The nanobody in this tutorial covers a face of its target built from beta strands, together with the loops around them and the edge of a helix. Aromatic and other nonpolar side chains make up much of that surface, with charged ones at its margins. The target is small archaeal modifier protein 3 from Methanosarcinales. All structures and verdicts here come from a model's predictions, and none from an experiment.

Target sequence: MATVTVKLFANLREQAGKAKIEADGHDLKEVLNWLIEKHDGLEELIFDSKGLHPFIHVMVNGISVKDKDGLETILNDGDEIALFPPVSGG

Starting nanobody: EVQLVESGGGLVQPGGSLTLSCAASGFTVSNYIMAWYRQAPGKKRELVAAIDPDGYTYYMDSVKGRFTISRDNAKNSVYLQMNSLRAEDTAVYYCARFTDDPDDTISWGQGTLVTVSS

Backbone model:
Amino acid sequence: MATVTVKLFANLREQAGKAKIEADGHDLKEVLNWLIEKHDGLEELIFDSKGLHPFIHVMVNGISVKDKDGLETILNDGDEIALFPPVSGG
Amino acid sequence: EVQLVESGGGLVQPGGSLTLSCAASGFTVSNYIMAWYRQAPGKKRELVAAIDPDGYTYYMDSVKGRFTISRDNAKNSVYLQMNSLRAEDTAVYYCARFTDDPDDTISWGQGTLVTVSS
Repeated sequence: MATVTVKLFANLREQAGKAKIEADGHDLKEVLNWLIEKHDGLEELIFDSKGLHPFIHVMVNGISVKDKDGLETILNDGDEIALFPPVSGG
Repeated sequence: EVQLVESGGGLVQPGGSLTLSCAASGFTVSNYIMAWYRQAPGKKRELVAAIDPDGYTYYMDSVKGRFTISRDNAKNSVYLQMNSLRAEDTAVYYCARFTDDPDDTISWGQGTLVTVSS
């Protein structure tokens, strides 16, 4: 269980009403599931039927989770997760 | 055609400064999330800084307070001001645009080398 910071950009920030959220979880999946439970409308922007939406960029300490273990990426205390949607303002 | 052309890399001493430029064509930079990544030898490419259309910025922890991302809409360009450079900042720096194309989720420039050496 790690305490991490989630940073939301563009329409993710607008949908959540916050740019920065503190969350707890062992891995990325736990944190993102908690996030979508707390914030209506984020699920459709973050996930599709097959997992992480291919258009979202998810970074853990500046490294894409595609270069890590994806949703199974293990988190450490103080980690920073940044979520960037592909296009904003459309 | 989308193009991203970086410039401004070079050799600099520790404590020095450089400004990287990214000239974009084929799209309007202010409509997209634009970013600078870097890749040091033997390491994974990492996000250094990003700016979204509303002007909100992201910086990795090790560069906060030293690097500034900005853009100039009139020149359709994005910049990375790098101050107080350290040896660990040595890398190839890439300009990037986040896309809505599932087959090509990031448009990359060719990269510009920054070497910080005493």

Residues are numbered sequentially along each chain, not by an antibody scheme. Each variant is compared with the parent, the best design up to that point.

What happens with Y56D, at a CDR2 tyrosine that rests against the target's F9 and R13? The variant is inferior by the score, so the parent stays. The nanobody sits in a different pose, where D56 forms a salt bridge with target K7 but lies near the like charge of target E80. The new ion pair probably cannot make up for that repulsion and the missing ring.

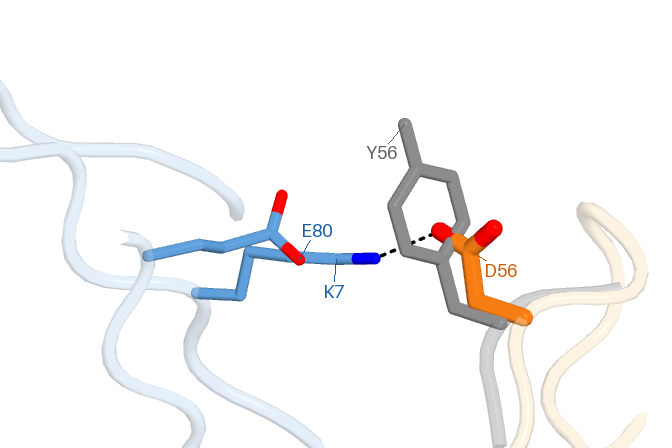
Y56D near target K7 and E80, with the old binder laid onto the new pose, the old side chain in gray, the new one in orange and target residues in blue. In every panel, a dashed line is a polar contact in that particular model; the text follows the consensus of the predictions, so the two can differ.

How does D52E/P53I/T105Y fare? In CDR2, D52 hydrogen-bonds to the backbone of target A10 and pairs with target R13, while P53 has no consistent partner. In CDR3, T105 makes a backbone hydrogen bond with target H57. By the score this variant is far inferior, and it cannot be placed reliably on the target. A longer acid, a loop without its proline or a bulky tyrosine could each be responsible.

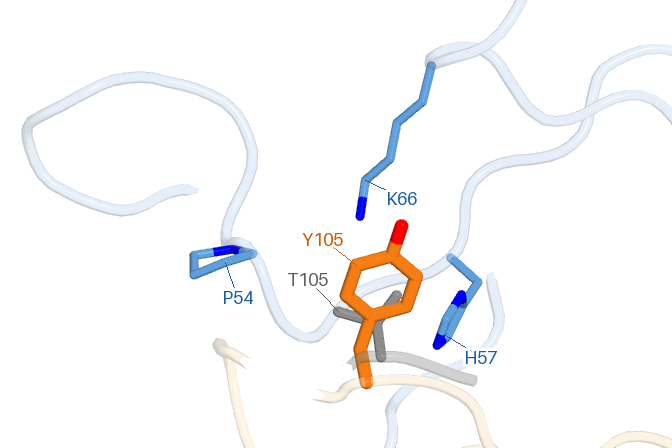
T105Y among target P54, H57 and K66, with the variant laid onto the earlier design's pose.

What follows from Y58A, where the CDR2 tyrosine lies across the target's F9, A82 and F84 and hydrogen-bonds to the backbone of its G62? The result is far inferior by the score, with no dependable predicted pose. A methyl group is presumably too small to cover this broad nonpolar patch.

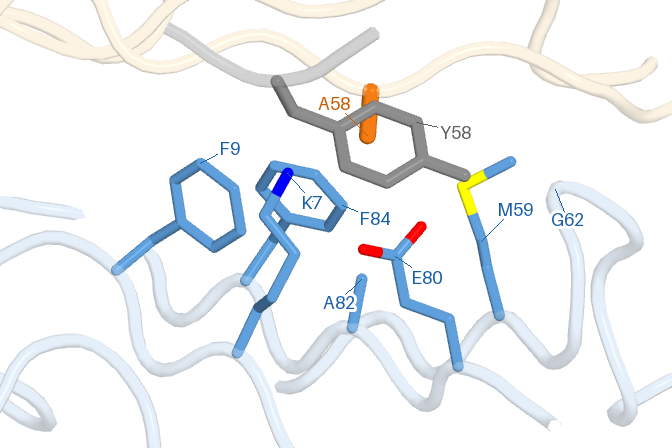
Y58A with nearby target residues, including F9, G62, A82 and F84.

Does anything change with D100G, at a CDR3 aspartate that only grazes the target's F55, P86 and V87? The score is about level, and the parent is kept. Glycine still brushes target F55 and P86, and the acidic side chain seems to contribute little on balance.

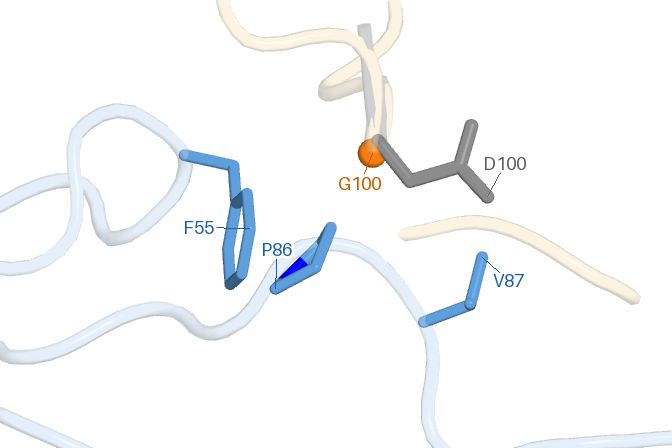
D100G beside target F55, P86 and V87.

What about P102G, which replaces a CDR3 proline lying against the target's P54 and F55? This variant is superior by the score and becomes the parent. G102 hardly reaches target F55, but the binder's T105 now settles against that ring. Proline restricts the backbone and glycine frees it, so the loop may be finding a better overall fit at the expense of a local contact.

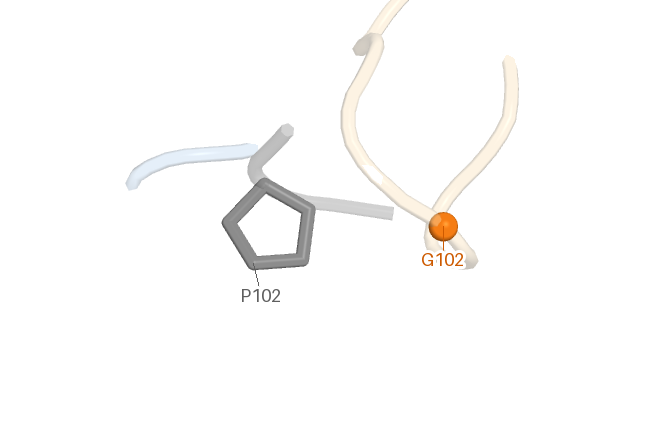
P102G, with the old binder laid onto the new pose and no target residue close enough to be drawn.

How does Y58L do, putting leucine where the tyrosine meets the target's F9, A82 and F84 and the backbone of its G62? It comes out inferior by the score. Leucine keeps target F9 and F84 but gives up A82 and the hydrogen bond. Elsewhere, binder I33 and A50 reach target F9, binder M60 meets target N61, and binder D52 loses its hydrogen bond to target A10. A branched nonpolar side chain appears to replace the flat ring only in part.

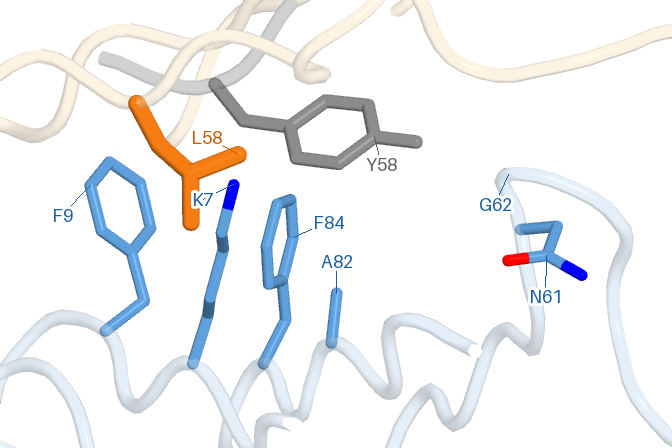
Y58L with target residues including F9, N61, G62, A82 and F84.

What comes of D54Q/T57F/D100S? In the parent, D54 of CDR2 pairs with target R13 but sits near the negative target E14. Binder T57 skims target F9, and binder D100 now lies against target F55. The score rates the combination superior, and all three substitutions carry forward.

Q54 rests on target A10, F57 still only skims target F9, and S100 hydrogen-bonds to the backbone of target V87. Binder D52 loses contact with target F9, and binder Y58 loses its bond to target G62. Relief of charge repulsion and the new serine bond are both plausible benefits, but no single substitution can take the credit.

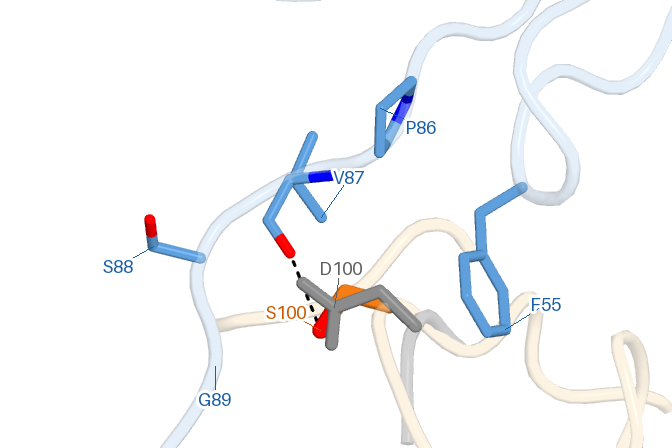
D100S alongside target F55 and P86 through G89.

What is the effect of T105W, where the threonine touches target F55 and makes a backbone hydrogen bond with target H57? The variant is far inferior by the score. Tryptophan keeps that bond and lies against the target's F55, H57 and K66, while binder L47 loses target M59. The contacts alone do not explain so large a drop, though the bulky ring may strain the fit of CDR3.

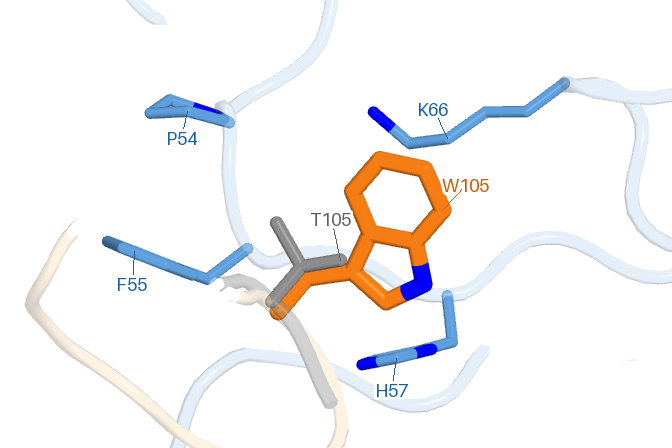
T105W among target P54, F55, H57 and K66.

Where does Q54V/Y58G/I106L land? Binder Q54 touches target A10, binder Y58 covers the target's F9, A82 and F84, and I106 of CDR3 leans on target H57. It lands far inferior by the score, without a trustworthy pose. Given the alanine and leucine results, removing the Y58 ring is the likeliest cause, although the other two substitutions may add to it.

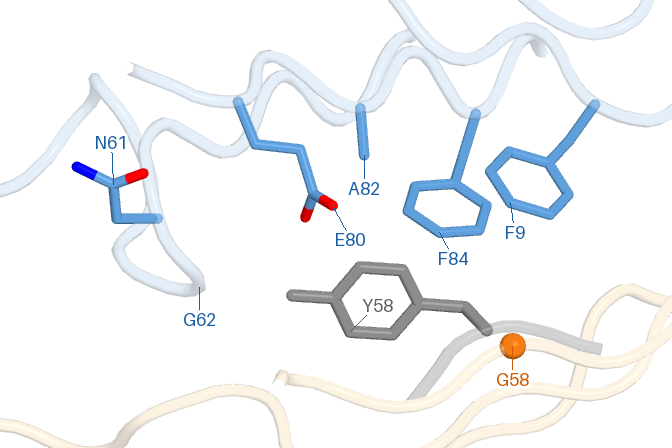
Y58G near target residues including F9, A82 and F84, with the variant laid onto the earlier design's pose.

What does F98Y do, adding a hydroxyl to a CDR3 ring that sits against the target's H57 and F84? By the score it is inferior. Tyrosine keeps both partners, but contacts shift elsewhere. Binder D52 and Q54 stop resting on target A10, and Q54 bonds to target R13. Binder S100 trades its bond to target V87 for contact with target F55, and binder Y32 bonds to the backbone of target G89. Possibly the site has little room for a longer side chain.

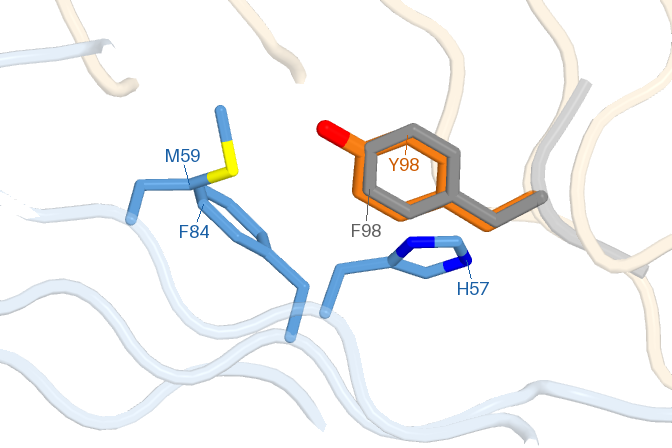
F98Y beside target H57, M59 and F84.

How about D104F, at a CDR3 aspartate in only glancing contact with target F55? This one is far inferior by the score. Phenylalanine makes no firmer contact, and binder D52, Q54 and S100 shift as they do with F98Y. The aspartate may help shape the loop, or it may simply suit this spot better than a nonpolar ring with little to lean on.

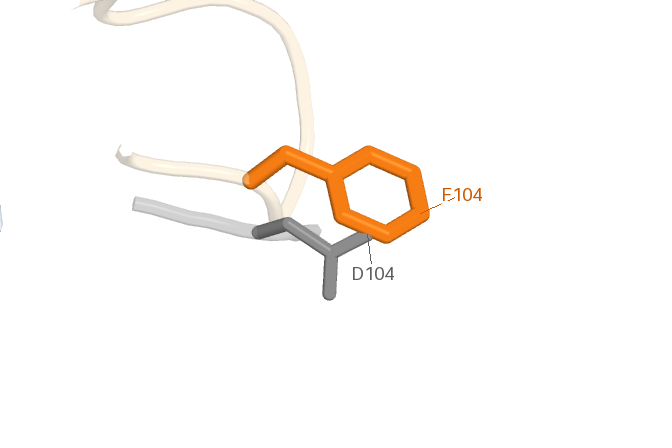
D104F, with no target residue close enough to be drawn.

What results from D52V/T99F/S100V? Binder D52 touches target A10 and bonds to its backbone, T99 of CDR3 brushes target F55, and binder S100 bonds to the backbone of target V87. The score puts the variant far inferior, and no reliable pose emerges. Valine side chains cannot make either hydrogen bond, which is a reasonable explanation, but the added bulk at position 99 cannot be ruled out.

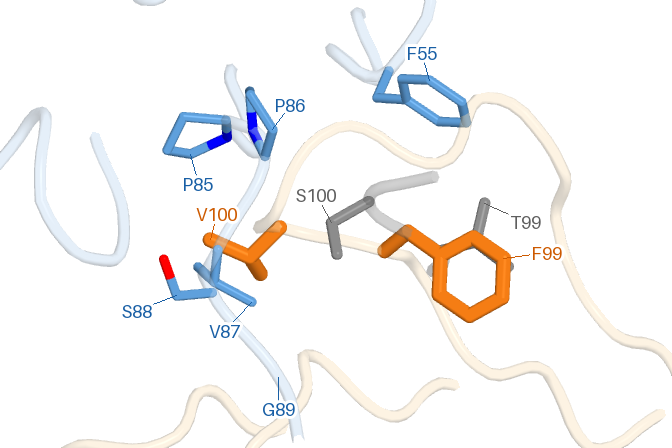
T99F/S100V near target F55 and P85 through G89, with the variant laid onto the earlier design's pose.

How does Q54S compare, shortening the glutamine that rests on target A10? It is inferior by the score. Serine hydrogen-bonds to target R13 and binder Y58 regains its bond to target G62, but neither S54 nor binder D52 rests on target A10. Serine is also uncharged, so glutamine seems to offer something beyond neutrality, perhaps its reach.

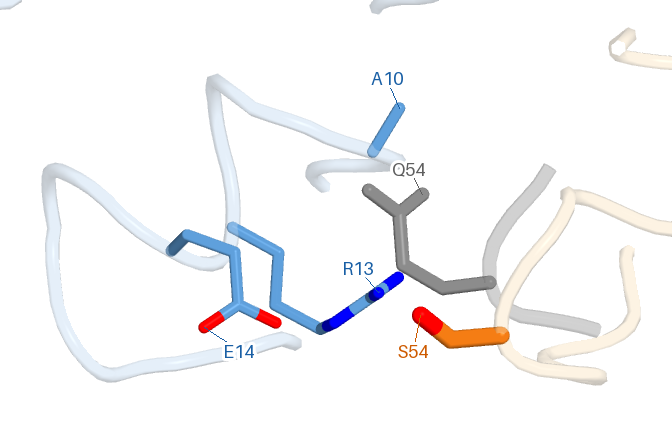
Q54S next to target A10, R13 and E14.

What happens when G102M puts a long side chain in place of the glycine that scarcely meets target F55? The outcome is far inferior by the score. M102 and binder S100 both lie against target F55, while binder D52 and Q54 stop resting on target A10 and Q54 bonds to target R13. Glycine's small size or backbone freedom is probably worth more here than direct contact.

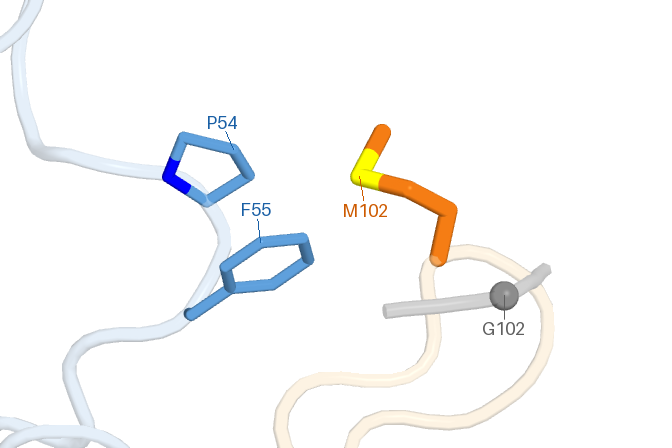
G102M beside target P54 and F55.

What does F98H bring, with a smaller, polar ring where phenylalanine meets the target's H57 and F84? The variant is superior by the score and takes over as parent. Histidine keeps both partners, and binder L47 loses target M59, so the contacts offer no clear reason. Read alongside F98Y, the result suggests that a compact ring fits this site best.

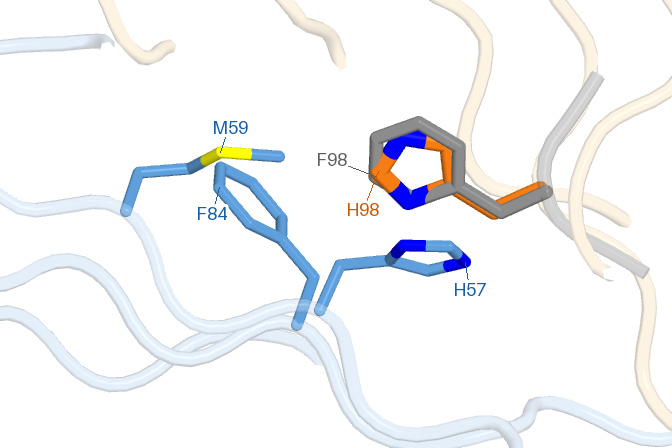
F98H beside target H57, M59 and F84.

How does this parent respond to G102P, which restores the original proline where glycine lightly touches target F55? By the score, the variant is far inferior. Proline lies against target F55 again, and binder T105 loses its own contact with that ring. This mirrors P102G and supports the idea that glycine lets CDR3 seat itself more favorably.

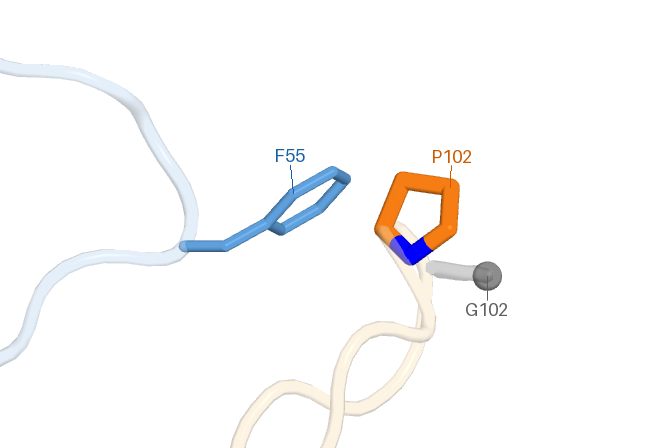
G102P next to target F55.

What about Y56F, which removes the hydroxyl from the ring lying on the target's F9 and R13? The two designs are about even by the score, and the parent stays. F56 keeps target R13 but no longer rests on target F9, and binder N31 loses target G89. Together with Y56D, this suggests that the ring matters more than its hydroxyl.

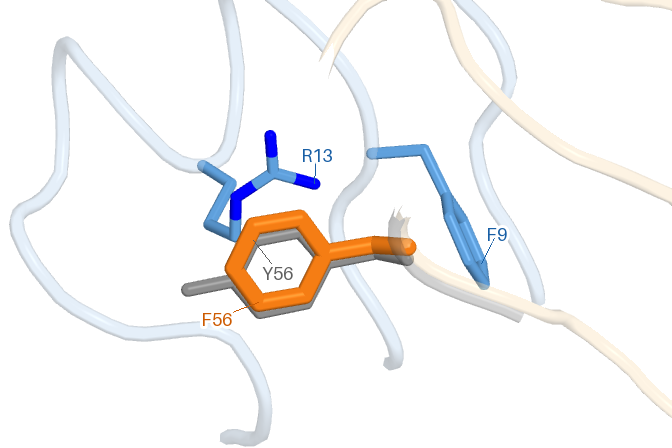
Y56F beside target F9 and R13.

The best design overall carries D54Q/T57F/F98H/D100S/P102G. It is far superior to the starting nanobody by the score, and its interface is predicted with confidence.

Final nanobody: EVQLVESGGGLVQPGGSLTLSCAASGFTVSNYIMAWYRQAPGKKRELVAAIDPQGYFYYMDSVKGRFTISRDNAKNSVYLQMNSLRAEDTAVYYCARHTSDGDDTISWGQGTLVTVSS

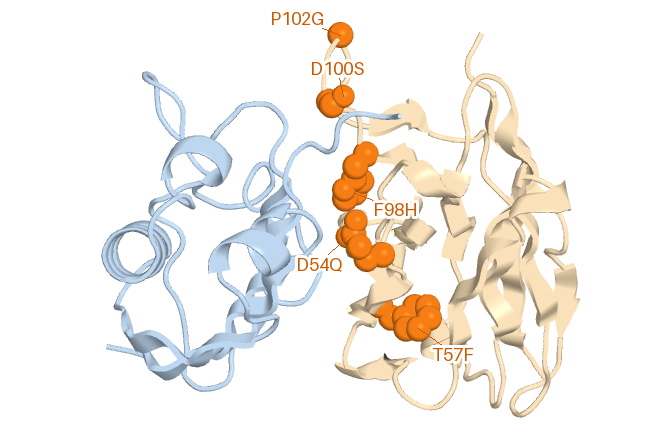
The whole final complex, with the target in pale blue, the binder in pale orange and the side chains that differ from the start as orange spheres.

Against this target, the predictions favor a binder that covers the nonpolar strand face with rings. Tyrosine at binder position 58 spans the target's F9, A82 and F84, and every variant that shrinks it loses ground. Position 56 takes tyrosine or phenylalanine against target R13, and position 98 does best with histidine against target H57 and F84. The binder's I33, Y37, L47 and A50 complete the cover over target F84 and M59, although no variant tests them.

At the margins, the predictions favor polar side chains. The best design keeps D52, which bonds to the backbone of target A10 and pairs with target R13, and its Q54 now hydrogen-bonds to target R13 and E14. Glutamine beats serine there, whereas D52, F57 and S100 are judged only in combination with other substitutions.

In CDR3, the predictions favor glycine at 102, aspartate at 104 and threonine at 105, the last lying against target F55 and bonding to target H57. They argue against an aspartate at 56, tyrosine at 98, proline or methionine at 102, and large aromatic side chains at 104 or 105, even where the extra bulk touches more of the target.